Side-chain changes in a nanobody designed against VapC

The target was the bacterial ribonuclease VapC: MSRAVLDASALLALLNQEVGAEKVAPFLADAAISTVNLAEVVTRLALAGMPESAIREVLNVLPLETVLFDVEQSIEVGLLAPATRPSGLSLGDRVCLVLARRLDATAVTADQAWADIDAGVSVKLIR

The starting nanobody, numbered sequentially like the target, was: QVQLVESGGGLVQPGGSLRLSCAASGSDSLILKMGWYRQAPGEQRESVASMGLIGNSTYADSVKGRFTISRDNAKNTVALQMNSLKPEDTAVYYCHALVLGGFLFLNYWGQGTQVTVSS

The predicted pose of the binder on its target:
């Protein structure tokens, strides 16, 4: 129903079939990811030894809209830091939240630290 | 649309070893997980071992320390090294793949290969 924005942990849970993976798949019908969070995912695949050609194939098959990270999003991410600092959210986490807010979408994550964030965005915890 | 072809089964004495192999073909779809299930006569099919894209593996308690799963994502192959085989490992072993098809998980199975551990 609602549009989703995936953080890196949610997409990795799907790709690696971690606990909660089954909750991510339905969101793929209308999902987006920031290029910053995509870089985090690619980083993890590369560190696991996946060659570039295999990584590119995974990205090509995934039905995700990739959204470029721009200057306006950079400002919004920085401005979100005071409200999210006590919860320990990373830069990448704030990137995901900002994109979800901009798209009026649900932010989908495996990180329980997001449970208590009041960032004006619906959050779905997959585990 | 995904086809799985197993090889490597056979007859072996207790304490012996076998290596099962499985190759996946026939799809541009993303294979999220590959692994092995087994079924002995009169029993339910049970998971033996599996491996995800990033190399995370799971094993049934009964095979931990004796079996090792490996996966080659570039070739879409999975192998199961079975050491210290016991008569209770006798079963038909099935290759399994979990595939992301559009927005659904799809399960694909091989035809099975017989493993018999007997004196």
């Amino acid at each position: 129903m609602s549009r989703a924005v995936l953080d890196a942990s949610a997409l990795l849970a799907l790709l690696n079939q971690e606990v909660g993976a089954e909750k991510v798949a339905p969101f793929l019908a209308d999902a987006a990811i920031s290029t910053v969070n995509l870089a985090e995912v690619v980083t993890r695949l590369a560190l696991a030894g996946m060659p570039e050609s295999a990584i590119r194939e995974v990205l090509n098959v995934l039905p995700l809209e990739t959204v470029l990270f721009d200057v306006e999003q950079s400002i919004e991410v920085g401005l979100l830091a005071p409200a999210t600092r006590p919860s320990g959210l990373s830069l990448g986490d704030r990137v995901c939240l900002v994109l979800a807010r901009r798209l009026d979408a649900t932010a989908v994550t495996a990180d329980q630290a997001w449970a208590d964030i009041d960032a004006g965005v619906s959050v779905k915890l997959i585990r | 649309q995904v086809q799985l072809v197993e090889s490597g089964g056979g007859l072996v004495q207790p304490g012996g070893s076998l290596r099962l192999s499985c190759a996946a073909s026939g799809s541009d779809s993303l294979i999220l997980k590959m692994g092995w299930y087994r079924q002995a006569p009169g029993e339910q099919r049970e998971s033996v071992a599996s491996m995800g894209l990033i190399g995370n593996s799971t094993y049934a308690d009964s095979v931990k320390g004796r079996f090792t799963i490996s996966r080659d994502n570039a070739k879409n192959t999975v192998a199961l090294q079975m050491n210290s085989l016991k008569p209770e490992d006798t079963a038909v072993y099935y290759c399994h793949a979990l595939v992301l098809g559009g927005f659904l998980f799809l399960n694909y199975w091989g035809q099975g290969t017989q493993v018999t551990v007997s004196s």

All structures and effects on binding were computed rather than measured.

The mutant L53I+G102Y+F103W was a poorer predicted binder than the starting design. In the nanobody, Leu53 of CDR2 had rested against target Leu15 and Met50. In CDR3, Phe103 had covered target Leu28, Ala29 and Pro63, with Gly102 grazing Pro63. The enlarged loop residues may have fitted badly, but the mutant could not be placed reliably enough to tell.

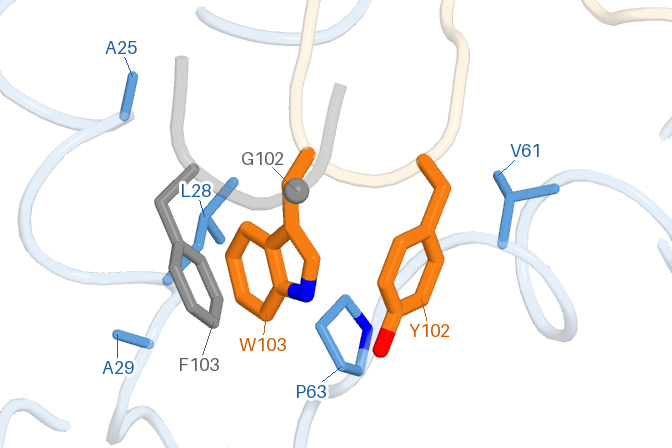
F103W and G102Y near target Leu28, Ala29 and Pro63, with old side chains in gray, new ones in orange and target residues in blue. Throughout, dashed lines are the polar contacts of just the one model drawn; only those that persist from model to model count as bonds in the text.

Predicted affinity also fell with D28T+L53I+G102N, whose position on the target was uncertain. Binder Asp28 and Gly102 had only brushed target Val61 and Pro63, respectively. Isoleucine branches closer to the backbone than leucine, so the recurring L53I may have disturbed the fit against target Leu15 and Met50.

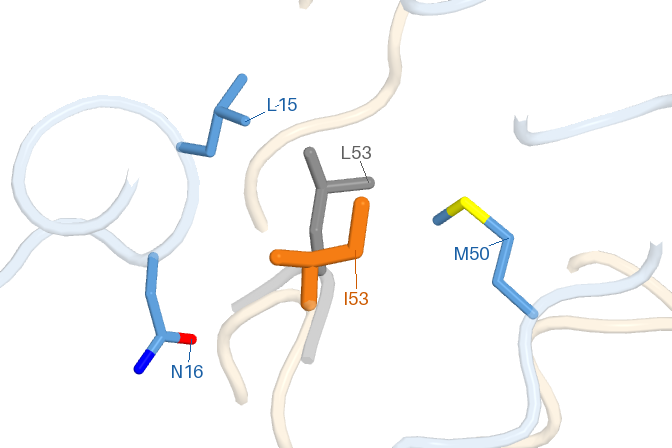
L53I beside target Leu15, Asn16 and Met50.

S29M+L53V+I54Y+N56Q lowered predicted affinity and gave no dependable model of the complex. Binder Ser29 had been peripheral, but the other changes struck the CDR2 contacts. The Ile54 backbone had hydrogen-bonded to target Asn16, its side chain lay near Ala48, and binder Asn56 had bonded to the Asn16 backbone. Resizing these neighbours together plausibly upset that arrangement.

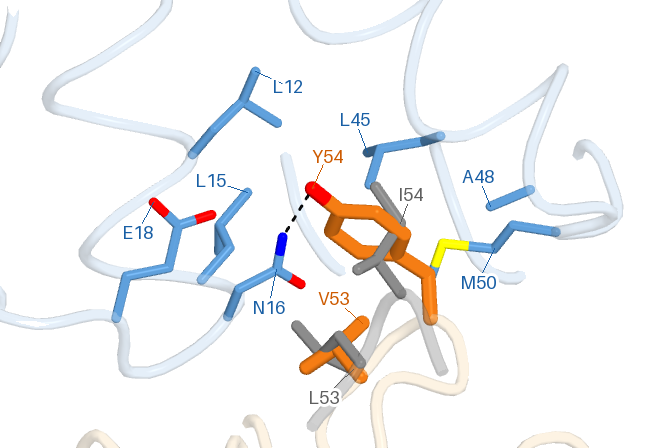
I54Y and L53V near target Leu15, Asn16, Ala48 and Met50.

A poorer predicted binder likewise resulted from S29T+L32Y+F105I. Binder Leu32 in CDR1 had met target Leu15 and Gln17, while Phe105 in CDR3 had spanned target Leu14, Glu22 and Ala25. One side chain grew and the other shrank, but the unreliable model could not show which change mattered.

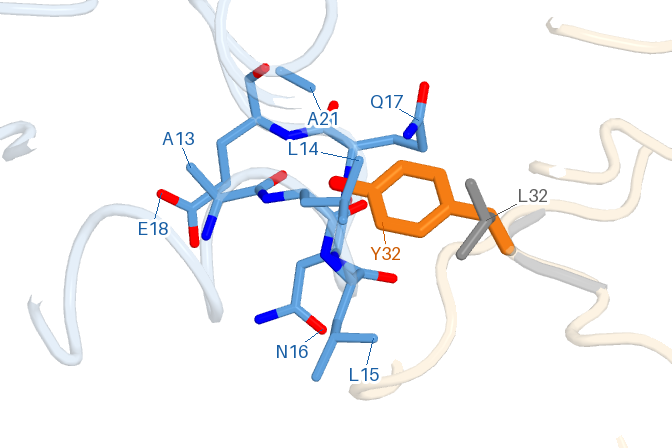
L32Y, laid onto the earlier design's pose, near target Leu15 and Gln17.

With L32I+L53Y+I54H+L98K, predicted affinity fell and the binding mode was unresolved. Binder Leu98, like Leu32, had lain against target Gln17. The mutant put a charge there and larger, more polar rings beside target Ala48 and Met50, where aliphatic side chains were probably a better match.

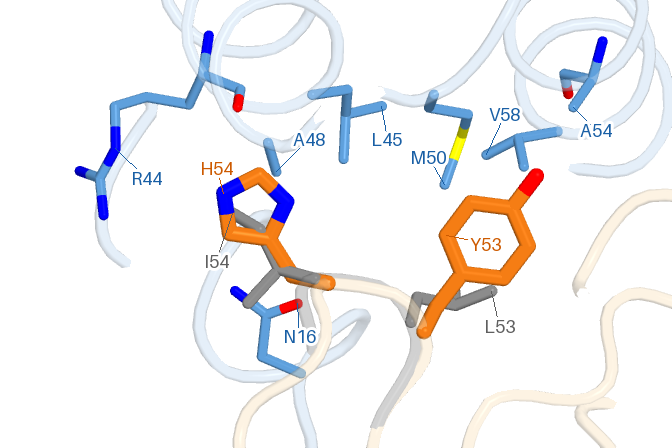
I54H and L53Y, laid onto the earlier design's pose, near target Asn16, Ala48 and Met50.

G102L+F103Q left predicted affinity essentially unchanged, although its placement was doubtful. The aromatic ring over target Leu28, Ala29 and Pro63 was gone without evident cost, suggesting that Phe103 was dispensable or that Leu102 compensated.

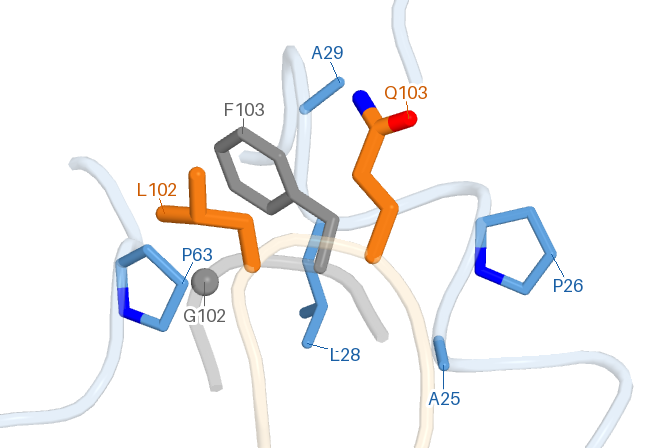
F103Q and G102L near target Leu28, Ala29 and Pro63.

L32N+F103L was a poorer predicted binder, again without a trustworthy complex. Position 103 stayed hydrophobic, whereas position 32 exchanged the leucine beside target Leu15 and Gln17 for a small amide. Lost nonpolar contact there was a possible cause. The starting sequence remained the working design.

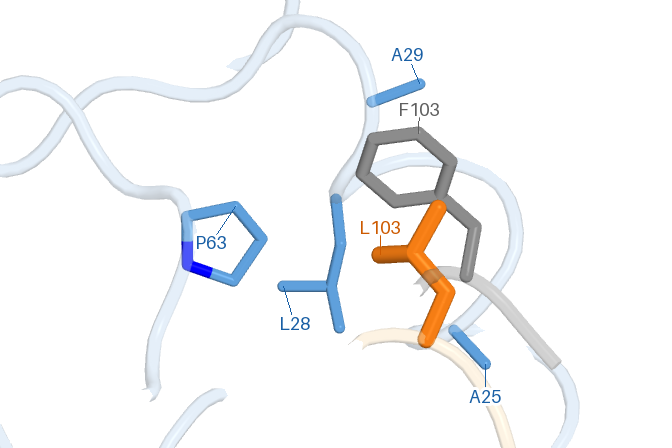
F103L beside target Ala25, Leu28, Ala29 and Pro63.

Predicted affinity rose sharply with K33T+G52A, which became the working design. Binder Lys33 had made no consistent contact, but Thr33 settled against target Gln17. Ala52 pressed against target Asn16, which glycine had only skimmed. Binder Leu30 also reached target Leu62, while Leu32 lost contact with Leu15. Compact side chains apparently fitted closely around the target's Asn16 and Gln17, though the contribution of each change was unknown.

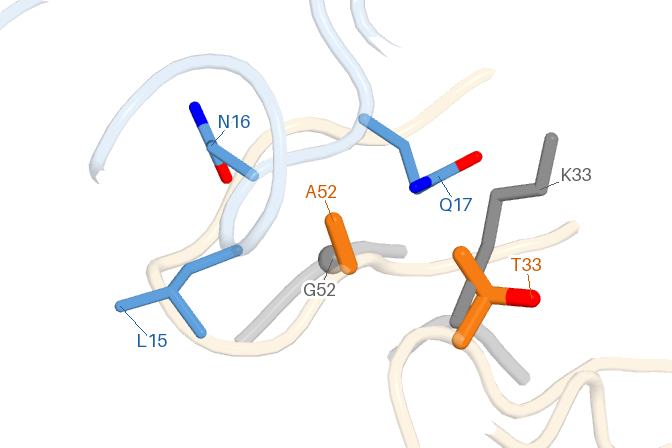
G52A and K33T beside target Leu15, Asn16 and Gln17.

Against this working design, N56Q+G102R+F105H was a much poorer predicted binder. Gln56 still hydrogen-bonded to target Asn16, but the bonds involving either backbone were lost. Arg102 found no stable partner, and His105 made only faint contacts in place of those of Phe105 with target Leu14, Glu22 and Ala25. Binder Phe103 also withdrew from target Leu28 and Ala29, suggesting that CDR3 had loosened as a whole.

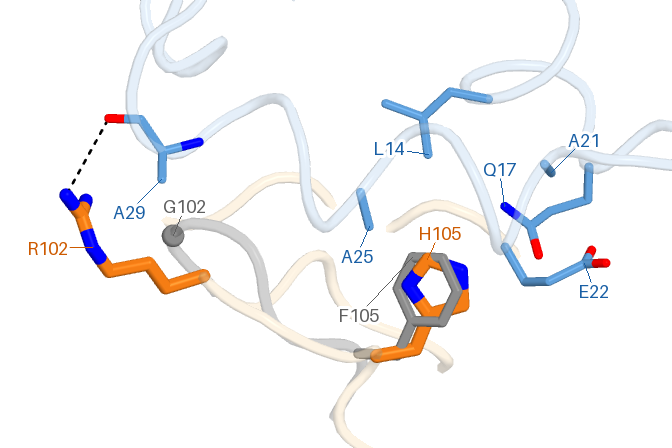
F105H and G102R near target Leu14, Glu22, Ala25 and Ala29.

L30F+L53I+G55R+L100Y caused a large fall in predicted affinity, and no reliable complex emerged. Binder Leu30 had sat against target Val58, Val61 and Leu62, Leu53 against Leu15, Met50 and Val58, and Leu100 against Leu28. Besides reshaping these hydrophobic contacts, the mutant placed arginine where Gly55 had skirted target Asn16, so crowding was possible at several sites.

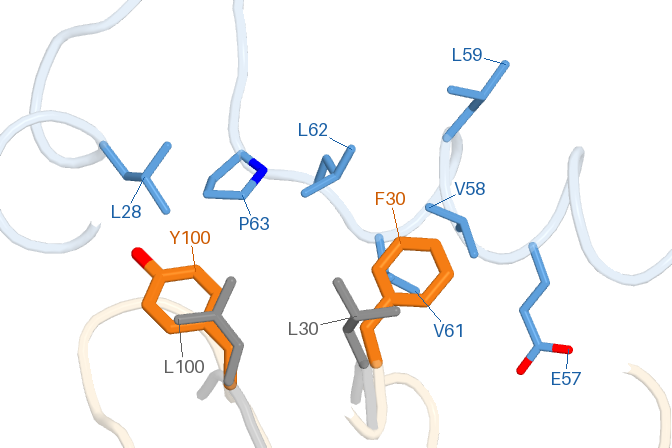
L30F and L100Y, laid onto the earlier design's pose, near target Leu28, Val58, Val61 and Leu62.

Predicted affinity dropped steeply with L32F+G102P, whose placement was also uncertain. A rigid ring may have been a poor substitute for Leu32 beside target Gln17. Alternatively, proline may have restricted the CDR3 backbone where glycine had passed target Leu28 and Pro63.

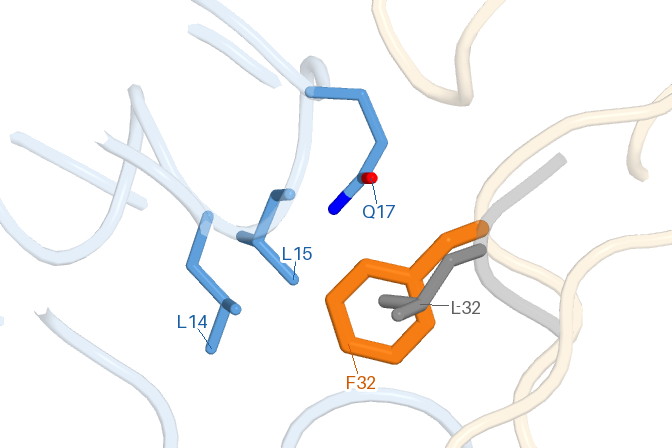
L32F beside target Leu14, Leu15 and Gln17.

L30E+L98V+G102D was a far poorer predicted binder and lacked a convincing binding mode. It shortened the side chain that had met target Gln17 and introduced carboxylates near two nonpolar patches, one formed by target Val58, Val61 and Leu62, the other by Leu28 and Pro63. Burying such charges would be expected to be costly.

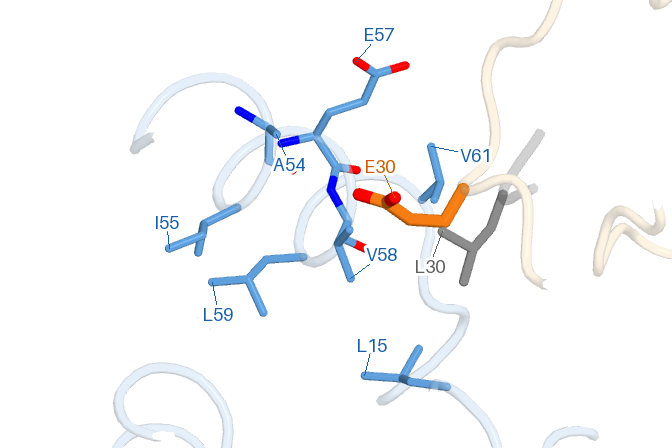
L30E, laid onto the earlier design's pose, near target Val58 and Val61.

N56R+F103S raised predicted affinity and was carried forward. Binder Arg56 kept its backbone hydrogen bond to target Asn16, while its longer side chain bonded to the backbone of Gln17 instead of Asn16 and lay against Glu18, whose charge should complement it. Ser103 retained the contacts with target Leu28 and Ala29 and added Pro26, so a ring was apparently unnecessary. Binder Leu53 lost contact with target Leu15.

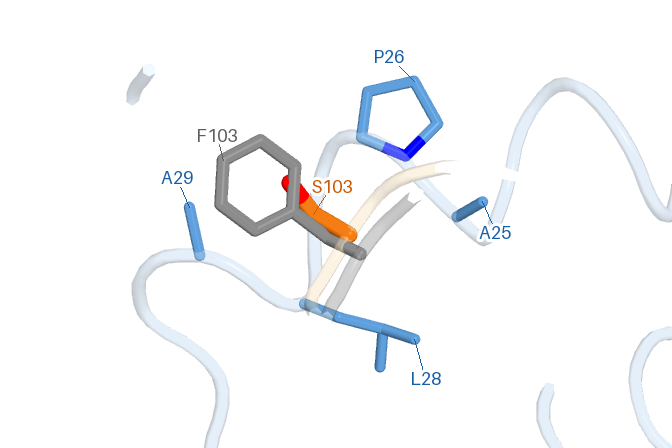
F103S beside target Ala25, Pro26, Leu28 and Ala29.

A better predicted binder followed from D28G+L30I+S57T, which became the working design. Binder Ile30 held target Val61 and Leu62 but gave up Val58, and Thr57, like the serine before it, made no lasting contact. Gly28 lay lightly against target Glu57 and Val61, so removing aspartate may have relieved charge repulsion. Binder Leu53 regained target Leu15, whereas Arg56 eased away from Asn16 and Ser103 from Ala29. These mixed shifts did not clearly explain the gain.

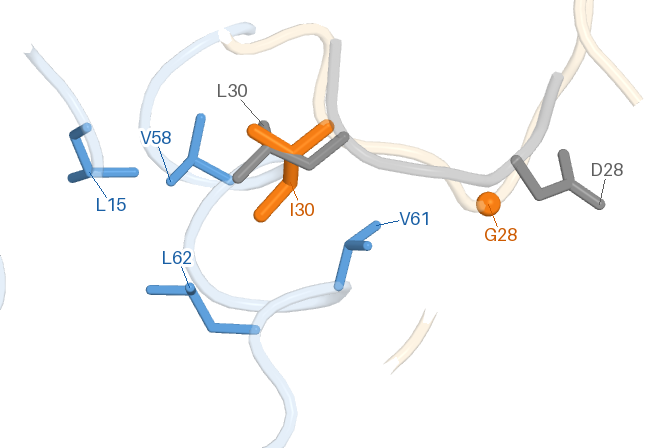
L30I and D28G near target Val58, Val61 and Leu62.

Predicted affinity rose again with S29V+I31F+M34L+F105L, and these changes were kept. Binder Val29 only grazed target Val61, as serine had, and positions 31 and 34 stayed out of steady contact. Leu105 retained target Ala25 but relinquished Leu14 and Glu22, while binder Ser103 recovered Ala29. The contacts accounted for little of the improvement, which may have arisen from the shape or support of the loops.

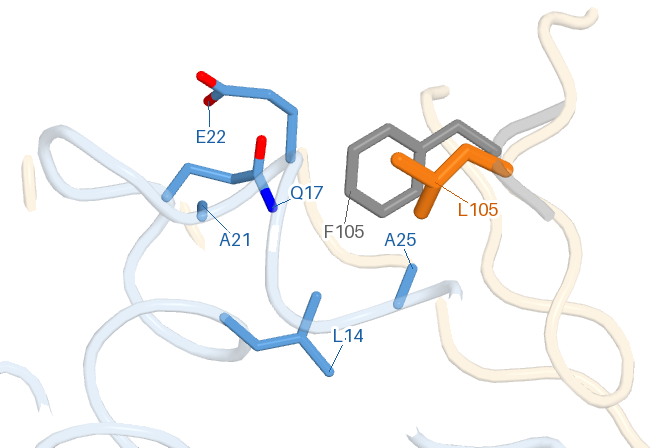
F105L near target Leu14, Glu22 and Ala25.

I30T+S103D was a poorer predicted binder than the working design. The smaller, more polar Thr30 kept only weak contact with target Val61 and Leu62. Asp103 still met target Leu28 and Ala29, but brought a charge to that nonpolar surface. Either could have outweighed the new contacts of binder Leu53, which bonded backbone to backbone with target Leu15 and reached Val58, and of binder Asn73 with target Met50.

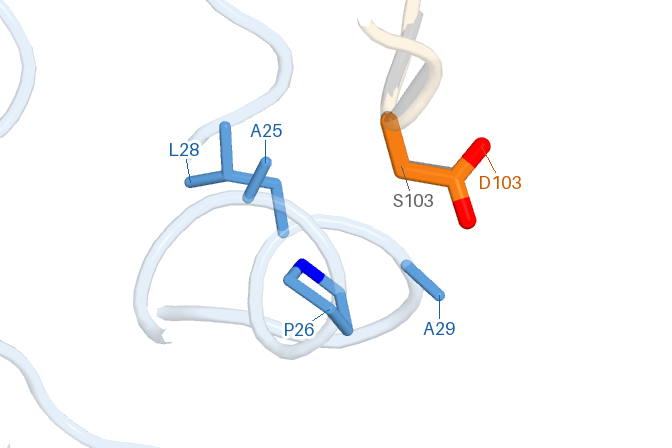
S103D beside target Ala25, Pro26, Leu28 and Ala29.

The best design therefore combined K33T+G52A, N56R+F103S, D28G+L30I+S57T and S29V+I31F+M34L+F105L. It was a far better predicted binder than the starting nanobody, and its interface was modelled with confidence.

Its sequence was: QVQLVESGGGLVQPGGSLRLSCAASGSGVIFLTLGWYRQAPGEQRESVASMALIGRTTYADSVKGRFTISRDNAKNTVALQMNSLKPEDTAVYYCHALVLGGSLLLNYWGQGTQVTVSS

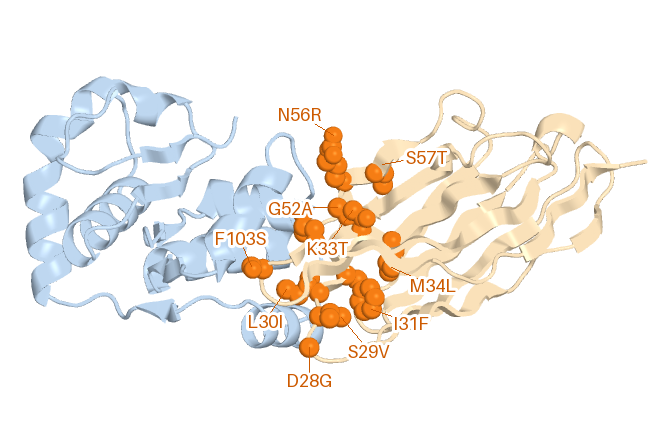
The whole final complex, with the target in pale blue, the binder in pale orange and side chains that differ from the start as orange spheres.

Overall, the predictions favored a close fit around target Asn16 and Gln17, with compact binder residues Thr33 and Ala52, Leu32 and Leu98 alongside, and Arg56 supplying hydrogen bonds. The surrounding nonpolar surface was best matched by aliphatic side chains: binder Ile30 on target Val61 and Leu62, Leu53 on Leu15 and Met50, Ile54 on Leu15 and Leu45, Leu100 on Leu28, and Leu105 on Ala25. A small, neutral serine sufficed at binder position 103.

The predictions disfavored mutants that replaced binder Leu32 or Leu53, put aromatic rings at positions 30, 54 or 100, made position 30 polar, or brought charges to positions 102 and 103. No replacement of Gly102 accompanied a gain. Because every mutant carried several changes, these preferences were inferred from combinations rather than established for single residues.